# Recognizing a helical face of an archaeal CRM domain

A surface that mixes charged, polar and hydrophobic groups poses a problem of placement: a binder must cover the nonpolar side chains while replacing the hydrogen bonds that their neighbours make with water. The target here, an archaeal CRM domain-containing protein, presents such a surface across its helices and adjoining loops. The binder is an antibody Fv.

Target sequence: MMKAPLHIIKYAKNRDLLVSLRIGKEGVTDSLIKELDAQLRSKNIIKLKANKQILASSEQRNTVFLDLANSTNSSLIFQRGNVAVYWRPK

Starting design: VH: EVQLVESGGGLVQPGGSLRLSCAASGYTFRTHHVNWVRQAPGKGLEWVGRIFPVISRTQYSGKFKGRFTISADTSKNTAYLQMNSLRAEDTAVYYCARIGSLIDINKRVWGQGTLVTVSS VL: DIQMTQSPSSLSASVGDRVTITCRSSQSLDNFYAREYLEWYQQKPGKAPKLLIYKVSSLQSGVPSRFSGSGSGTDFTLTISSLQPEDFATYYCFQLLNHIITFGQGTKVEIK

Computed backbone of the complex, before any changes:
């Protein structure tokens, strides 16, 4: 995992950063991964949220969120509950 | 039931090229990394690189300096390793494998390996 | 690329012995999610590797409880509490960091 600069980490925790991608009842799909990759290509910081009850446990959430970073060549720089923030420097 | 099967190994002269195939079955190919790992006779495991097929995202070990290229054809559930400018030290069994994911740990699988021999 | 250095390169031990294999990373793994990707593999001659331990210390399904993993920082350990005849194999540590996978050079365990 590449270290993010402190200002990027602070922005990742900022409540003004809007959720731009959600994991719905179909879970992690081809279209979700393609969309996350496309958004990271356009913007280097992306906030993603799993809809309520889609990821039942803290461990499942951590595993899925880390694996999405792995899949999109990005860094998971913030995670709390059902929310994850990804960073991919341009 | 999850299977990876390598093919395309054989004897090749130094400086030559060879393309290996990794045919996948029993799982959703496009959303899991396919890794290439090689092992020279009597030596350890060496990661070559990987691809995430649905977005064609690749990573490579720096050791190969762009000599090897990984690709995938999602319509054929097959990943490829294109090897160019081959050297004697590239002689190895080449495996494809599903490794390095935290999801579905119990579904890790390695192929049987295919031997590449680089000699005059 | 991170480097993973195993010690020893080989060892010989008797059935029932406690065996310890260490793996040292070229960077501390404490300040990253990198610990989640620290693994141990077993490989027998002519076979593909088999996962034993993931996330530093989690035992893979079907792996006997005599295997355990531990460590932090740069230093990680695989322990076999009571060596069995079927444990004759080569063992590799594994790391995924910055989207690059690295194996240690391996430790061959021979039974006397």
């Amino acid at each position: 995992m590449m270290k993010a600069p402190l200002h990027i980490i602070k922005y990742a925790k900022n409540r003004d950063l809007l959720v731009s991608l959600r994991i719905g009842k179909e879970g992690v799909t081809d279209s979700l991964i393609k969309e996350l990759d496309a958004q990271l290509r356009s913007k280097n910081i992306i906030k993603l949220k799993a809809n309520k009850q889609i990821l039942a446990s803290s461990e499942q959430r951590n595993t899925v969120f880390l694996d999405l970073a792995n899949s999109t060549n990005s860094s998971l720089i913030f995670q709390r509950g059902n929310v994850a923030v990804y960073w991919r420097p341009k | 039931e999850v299977q990876l099967v390598e093919s395309g190994g054989g004897l090749v002269q130094p400086g030559g090229s060879l393309r290996l195939s990794c045919a996948a079955s029993g799982y959703t190919f496009r959303t899991h990394h396919v890794n290439w790992v090689r092992q020279a006779p009597g030596k350890g495991l060496e990661w070559v690189g990987r691809i995430f097929p649905v977005i064609s995202r690749t990573q490579y070990s720096g050791k190969f300096k762009g000599r090897f290229t990984i690709s995938a054809d999602t319509s054929k559930n097959t990943a490829y390793l294109q090897m160019n400018s081959l050297r004697a030290e590239d002689t190895a069994v080449y495996y494809c494998a599903r490794i390095g994911s935290l999801i579905d740990i119990n579904k890790r699988v390695w192929g049987q390996g295919t031997l590449v021999t680089v000699s005059s | 690329d991170i480097q993973m250095t195993q010690s020893p390169s080989s060892l010989s031990a008797s059935v029932g012995d406690r065996v310890t294999i260490t793996c040292r990373s070229s960077q501390s793994l404490d300040n990253f999610y990198a610990r989640e990707y620290l693994e141990w593999y077993q490989q027998k001659p002519g076979k593909a590797p088999k996962l034993l331990i993931y996330k530093v210390s989690s035992l893979q399904s079907g792996v006997p409880s005599r295997f355990s993993g531990s460590g932090s920082g740069t230093d990680f350990t695989l322990t076999i509490s009571s060596l069995q005849p079927e444990d004759f194999a080569t063992y590799y540590c594994f790391q995924l960091l910055n989207h690059i996978i690295t194996f240690g050079q391996g430790t061959k365990v021979e039974i006397k």

All structures and outcomes described here come from computation, and none from measurement. Numbering runs sequentially along each chain. Antibody residues are marked heavy or light, and unmarked residues belong to the target.

## 1. Heavy V54H + R57T

Heavy V54H + R57T pushes predicted binding downward. In the starting design, heavy Val54 rests against target Asp30 and Lys34, while heavy Arg57 touches Asn73 and forms a salt bridge with Asp37, despite the nearby positive charges of Arg41 and Arg88.

The mutant cannot be placed reliably on the target. Losing either the ion pair or the valine's fit could be responsible. The starting design remains the current lead.

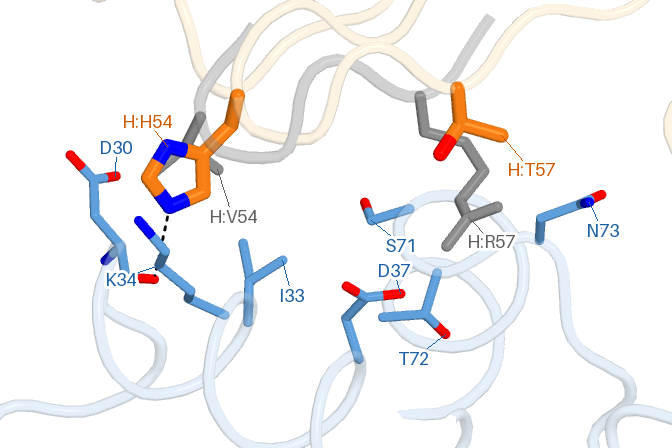
Heavy V54H + R57T near target Asp30, Lys34, Asp37 and Asn73, with old side chains in gray, new ones in orange and target residues in blue. Here and below, any dashes link polar atoms that lie close in one sampled model; some don't hold up in repeat predictions, and the text doesn't count them.

## 2. Heavy L102I

When heavy L102I is introduced into the current lead, modelled binding weakens. The leucine lies against target Leu66, and its backbone hydrogen-bonds to Asp67. Isoleucine keeps the Leu66 contact and reaches Thr63, but loses that bond. Since the side chains are isomers, the likely difficulty is shape: branching next to the backbone may suit this loop less well. Leucine stays.

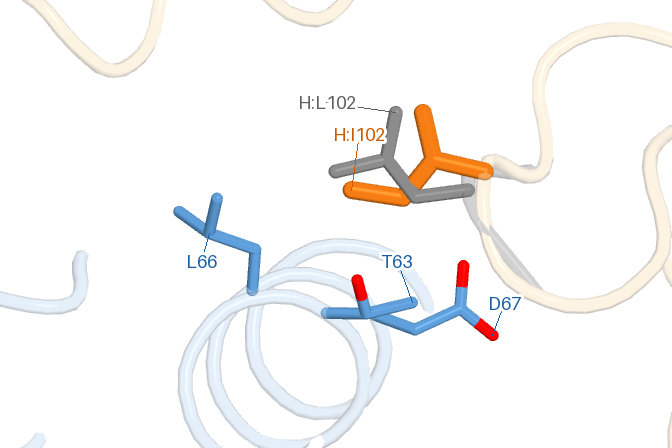
Heavy L102I beside target Thr63, Leu66 and Asp67.

## 3. Heavy F52L + light Y33F

Under heavy F52L + light Y33F, the interaction is expected to be essentially unaffected. Heavy position 52 keeps its contact with target Ser71 but gives up Ile33. Light position 33 keeps Leu66 and Leu76 but gives up Met1.

Elsewhere, heavy Gly100 loses its backbone hydrogen bond to Asn70, while heavy Val54 reaches Ile33, light Tyr37 bonds to the Leu66 backbone and light Lys55 bonds to Thr63. These gains may offset the losses. Neither mutation is retained.

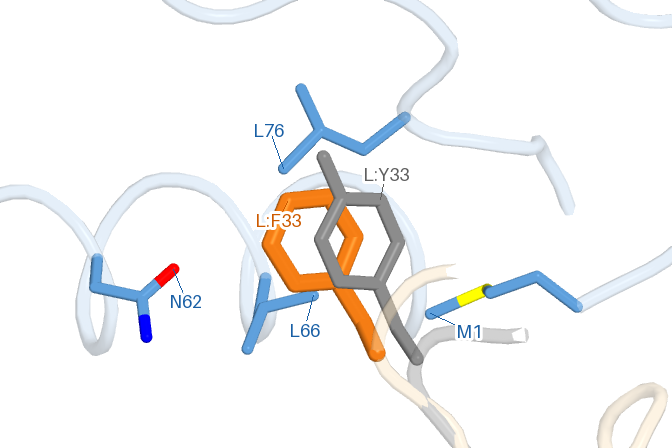
Light Y33F among target Met1, Asn62, Leu66 and Leu76.

## 4. Light N98T

Light N98T is worth a look because it hardly moves predicted binding. The asparagine hydrogen-bonds to the backbone of target Met1 and Met2, whereas threonine preserves only the packing against Met1. Heavy Arg57 also gains contact with Thr72. Bonds to a chain terminus, which is often mobile and well hydrated, may be worth little here. The current lead stands.

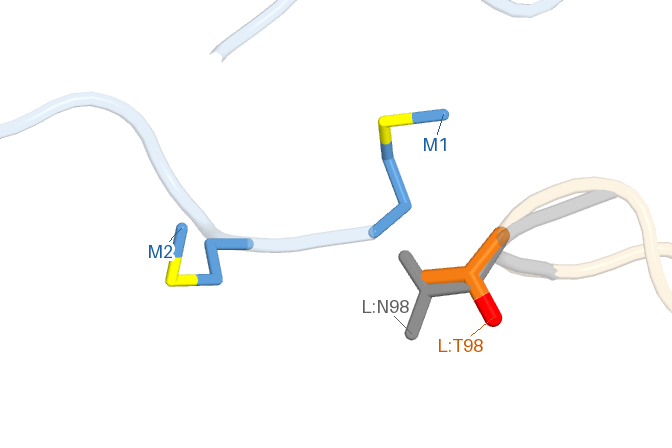
Light N98T next to target Met1 and Met2.

## 5. Heavy L102R + light Y37R

The effect of heavy L102R + light Y37R is a large fall in predicted affinity. In the current lead, heavy Leu102 covers target Leu66, and light Tyr37 only grazes Leu66, Asp67 and Asn70. No dependable binding geometry emerges for the mutant. Although Asp67 offers a negative charge, crowding bulky cations around a leucine is plausibly costly. The mutations cannot be judged separately, and both are discarded.

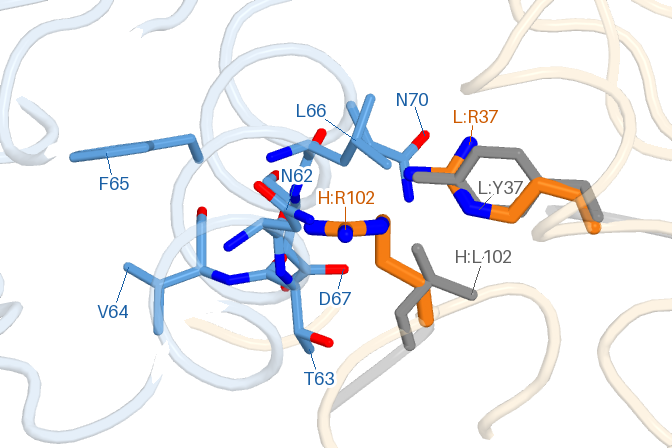
Heavy L102R + light Y37R laid onto the current lead's pose, near target Leu66, Asp67 and Asn70.

## 6. Heavy R30Y + light Y33I

Modelling heavy R30Y + light Y33I suggests much poorer binding. Heavy Arg30 normally forms a salt bridge with target Asp30, and light Tyr33 spans Met1, Leu66 and Leu76. The mutant removes both the charge and the broad aromatic contact, and its position on the target is uncertain. This pair alone cannot show which loss matters, and neither mutation is kept.

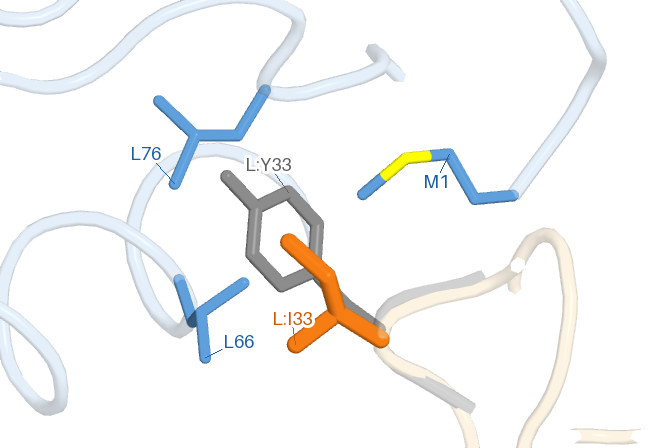
Light Y33I laid onto the current lead's pose, near target Met1, Leu66 and Leu76.

## 7. Light N98Y

Light N98Y moves predicted binding in neither direction to any real extent. Like threonine, tyrosine touches target Met1 without the asparagine's hydrogen bonds to the backbone. Light Phe32 gains contact with Asn62. The position appears to tolerate very different sizes, and the current lead is unchanged.

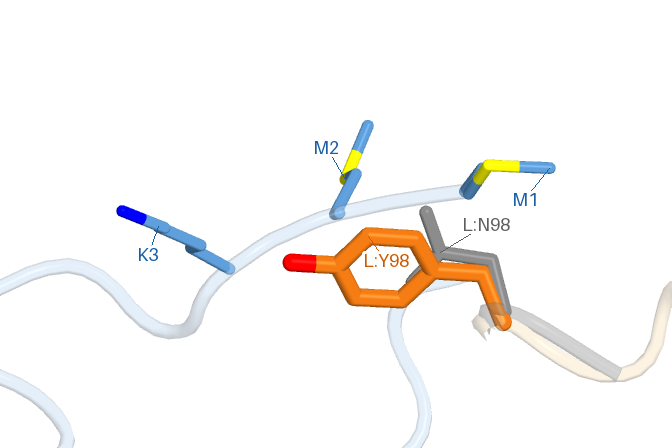
Light N98Y beside target Met1, Met2 and Lys3.

## 8. Light Y33V

When light Y33V enters the current lead, computed binding improves. Valine retains the contact with target Leu66 but no longer reaches Met1 or Leu76, and heavy Leu102 loses its backbone bond to Asp67. These losses do not explain the gain, though they suggest that a compact hydrophobic group at Leu66 is sufficient. This mutant becomes the current lead.

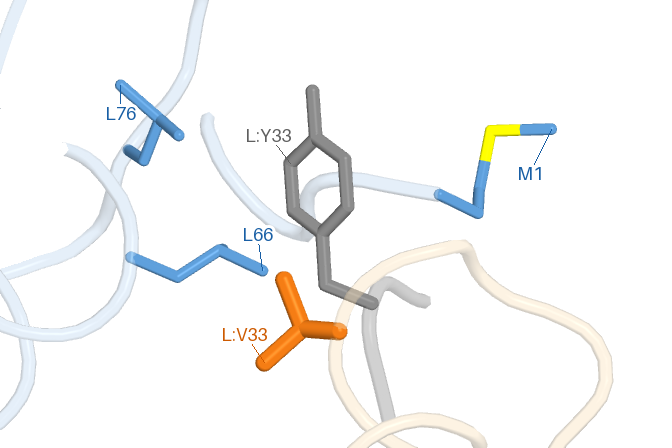
Light Y33V with target Met1, Leu66 and Leu76.

## 9. Heavy R30Y

Under heavy R30Y alone, the interaction is predicted to be strongly disfavoured. Neutral tyrosine cannot reproduce the arginine's salt bridge to target Asp30, and again no reliable complex emerges. The ion pair therefore seems important, and this mutation could be enough to account for mutant 6. Arginine stays.

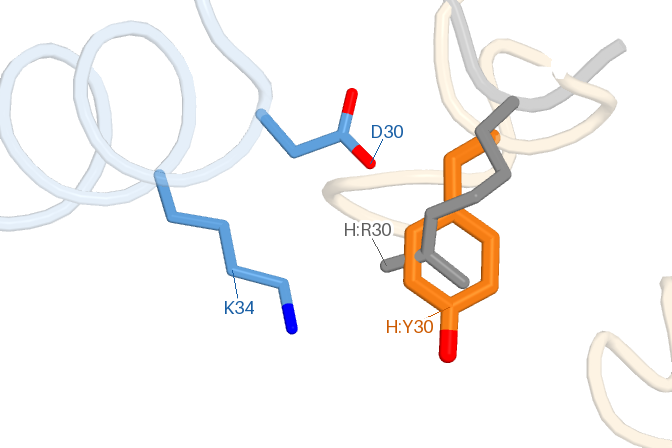
Heavy R30Y near target Asp30 and Lys34.

## 10. Heavy H33Q

Heavy H33Q deserves attention because it severely impairs modelled binding. The histidine ring sits against target Asn70, whereas glutamine finds no lasting partner. The antibody shifts, and both heavy Arg50 and the heavy Gly100 backbone lose their hydrogen bonds to Asn70. Heavy Phe52 moves from Ile33 to Asn70. The ring probably organizes this polar cluster in a way that a flexible amide cannot, and the mutation is dropped.

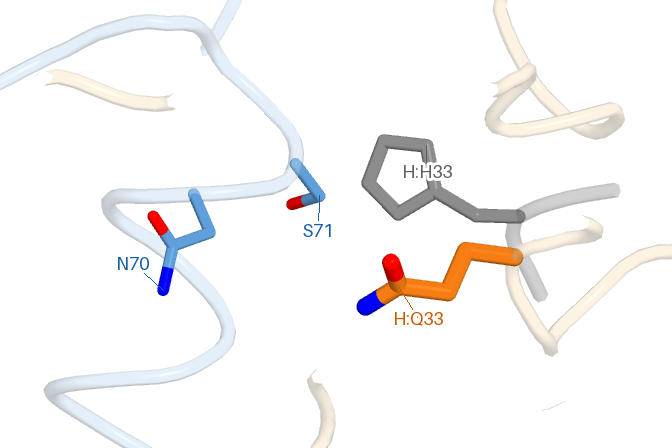
Heavy H33Q beside target Asn70 and Ser71.

## 11. Heavy R50S

What heavy R50S does is lower predicted affinity sharply. Arginine hydrogen-bonds to target Asn70, but serine appears too short to reach the target, and the heavy Gly100 bond to Asn70 also disappears. New backbone bonds, from heavy Thr58 to Asn73 and from heavy Leu102 and heavy Ile103 to Asp67, fail to compensate. This again points to Asn70 as an anchor. The current lead keeps its arginine.

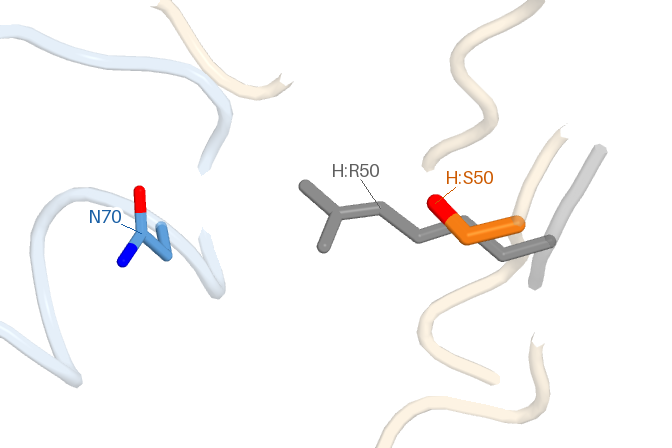
Heavy R50S with target Asn70.

## 12. Heavy L102N + I103M

Calculation for heavy L102N + I103M suggests poorer binding. In the current lead, heavy Leu102 lies against target Thr63 and Leu66, but asparagine merely brushes Thr63 and Asp67. Methionine at heavy 103 keeps the isoleucine's contacts with Thr63 and Asp67, adding Val64 and a backbone bond to Asp67.

The light chain also gains contacts with Met2, Asn62 and Asp67. Reduced cover of Leu66 may outweigh all these additions, although neither mutation is tested alone. Both are set aside.

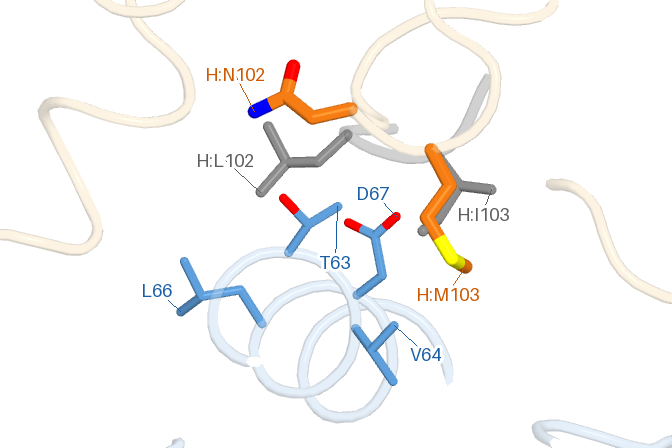
Heavy L102N + I103M along target Thr63, Val64, Leu66 and Asp67.

## 13. Heavy T28N + light N98D

Heavy T28N + light N98D pushes predicted binding upward. Neither original residue holds a steady target contact in the current lead. In the mutant, heavy Asn28 hydrogen-bonds to target Asp30, while light Asp98 rests against Met1 and bonds to its backbone, a natural role for a carboxylate.

Heavy Thr31 also gains contact with Asp30, and heavy Leu102 recovers its backbone bond to Asp67. Either mutation or both may supply the benefit, and both pass into the current lead.

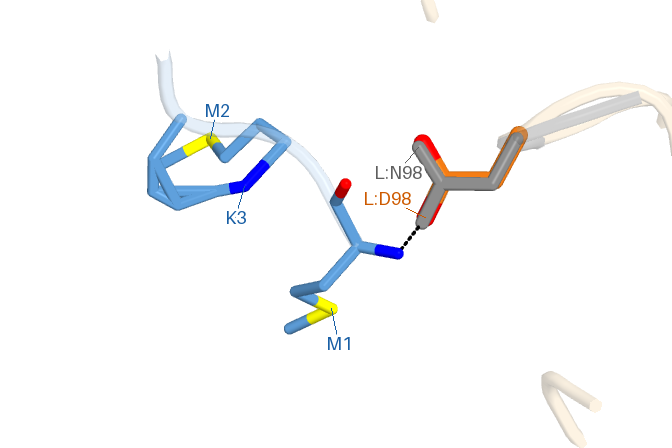
Light N98D near target Met1, Met2 and Lys3.

## 14. Heavy R50G

When heavy R50G is made in the current lead, binding is predicted to weaken. Glycine cannot replace the arginine's hydrogen bond to target Asn70, and heavy His33 and heavy Gly100 also release that residue. Heavy Asn28 loses its bond to Asp30. New contacts with Ile33, Asp67 and Asn73 do not make up the difference. As with serine, disruption around Asn70 is the likely cause, and the mutation is rejected.

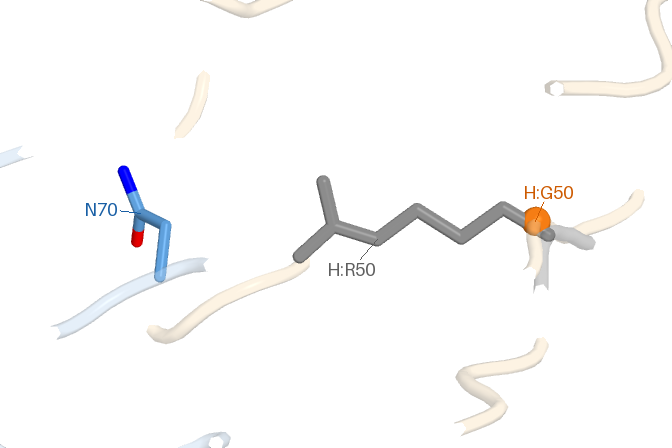
Heavy R50G with target Asn70.

## 15. Heavy T31R

Under heavy T31R, the interaction is expected to be favoured. Threonine simply touches target Asp30 and Ile33. Arginine forms a salt bridge with Asp30, hydrogen-bonds to the Val28 backbone and lies along Val28, Thr29 and Ile33. Its reach and charge apparently outweigh the loss of the bonds from heavy Asn28 to Asp30 and from heavy Leu102 to Asp67. The mutation is retained.

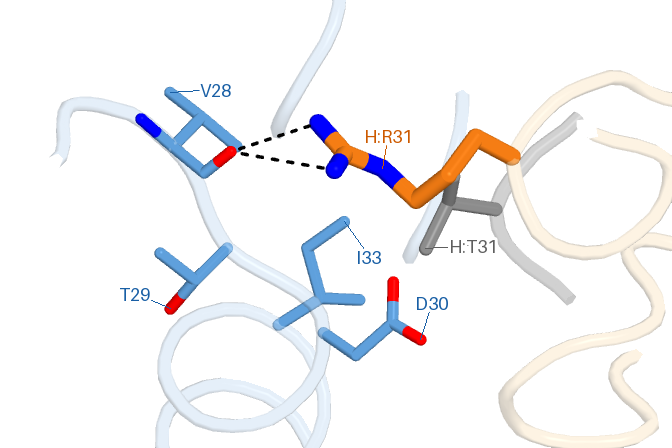
Heavy T31R among target Val28, Thr29, Asp30 and Ile33.

## The final design and the target's preferences

The best design overall is mutant 15, which carries heavy T28N + T31R and light Y33V + N98D. Its predicted binding is far better than that of the starting design, and its interface is modelled with confidence.

Final design: VH: EVQLVESGGGLVQPGGSLRLSCAASGYNFRRHHVNWVRQAPGKGLEWVGRIFPVISRTQYSGKFKGRFTISADTSKNTAYLQMNSLRAEDTAVYYCARIGSLIDINKRVWGQGTLVTVSS VL: DIQMTQSPSSLSASVGDRVTITCRSSQSLDNFVAREYLEWYQQKPGKAPKLLIYKVSSLQSGVPSRFSGSGSGTDFTLTISSLQPEDFATYYCFQLLDHIITFGQGTKVEIK

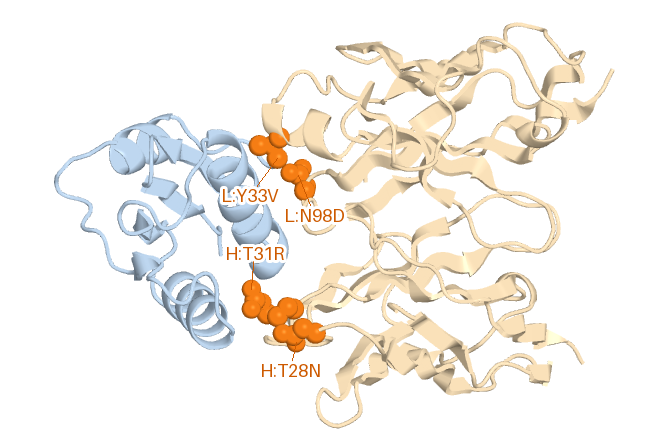
The whole final complex, with the target in pale blue, the binder in pale orange and side chains that differ from the start as orange spheres.

The predictions favour positive charge opposite target Asp30, supplied by arginines at heavy 30 and 31. Heavy Arg57 similarly pairs with Asp37, though its contribution is never isolated. Target Asn70 is best served by the ring of heavy His33 and the long hydrogen-bond donor heavy Arg50, with the heavy Gly100 backbone alongside.

Around Leu66, the preference is for aliphatic side chains: leucine at heavy 102 and a compact valine at light 33. Heavy Phe52, heavy Val54 and heavy Ile55 provide further nonpolar cover around Ile33 and Lys34. Light 98 is permissive, and aspartate there belongs to a favourable pair of mutations.

The changes to avoid, by these predictions, are replacing heavy Arg30 with tyrosine, shortening heavy Arg50, exchanging the ring of heavy His33 for an amide and placing a β-branched residue at heavy 102. Polar or charged residues at heavy 102 also look unfavourable, though they appear only in double mutants. Extra contacts elsewhere do not repay the loss of side-chain recognition at Asn70.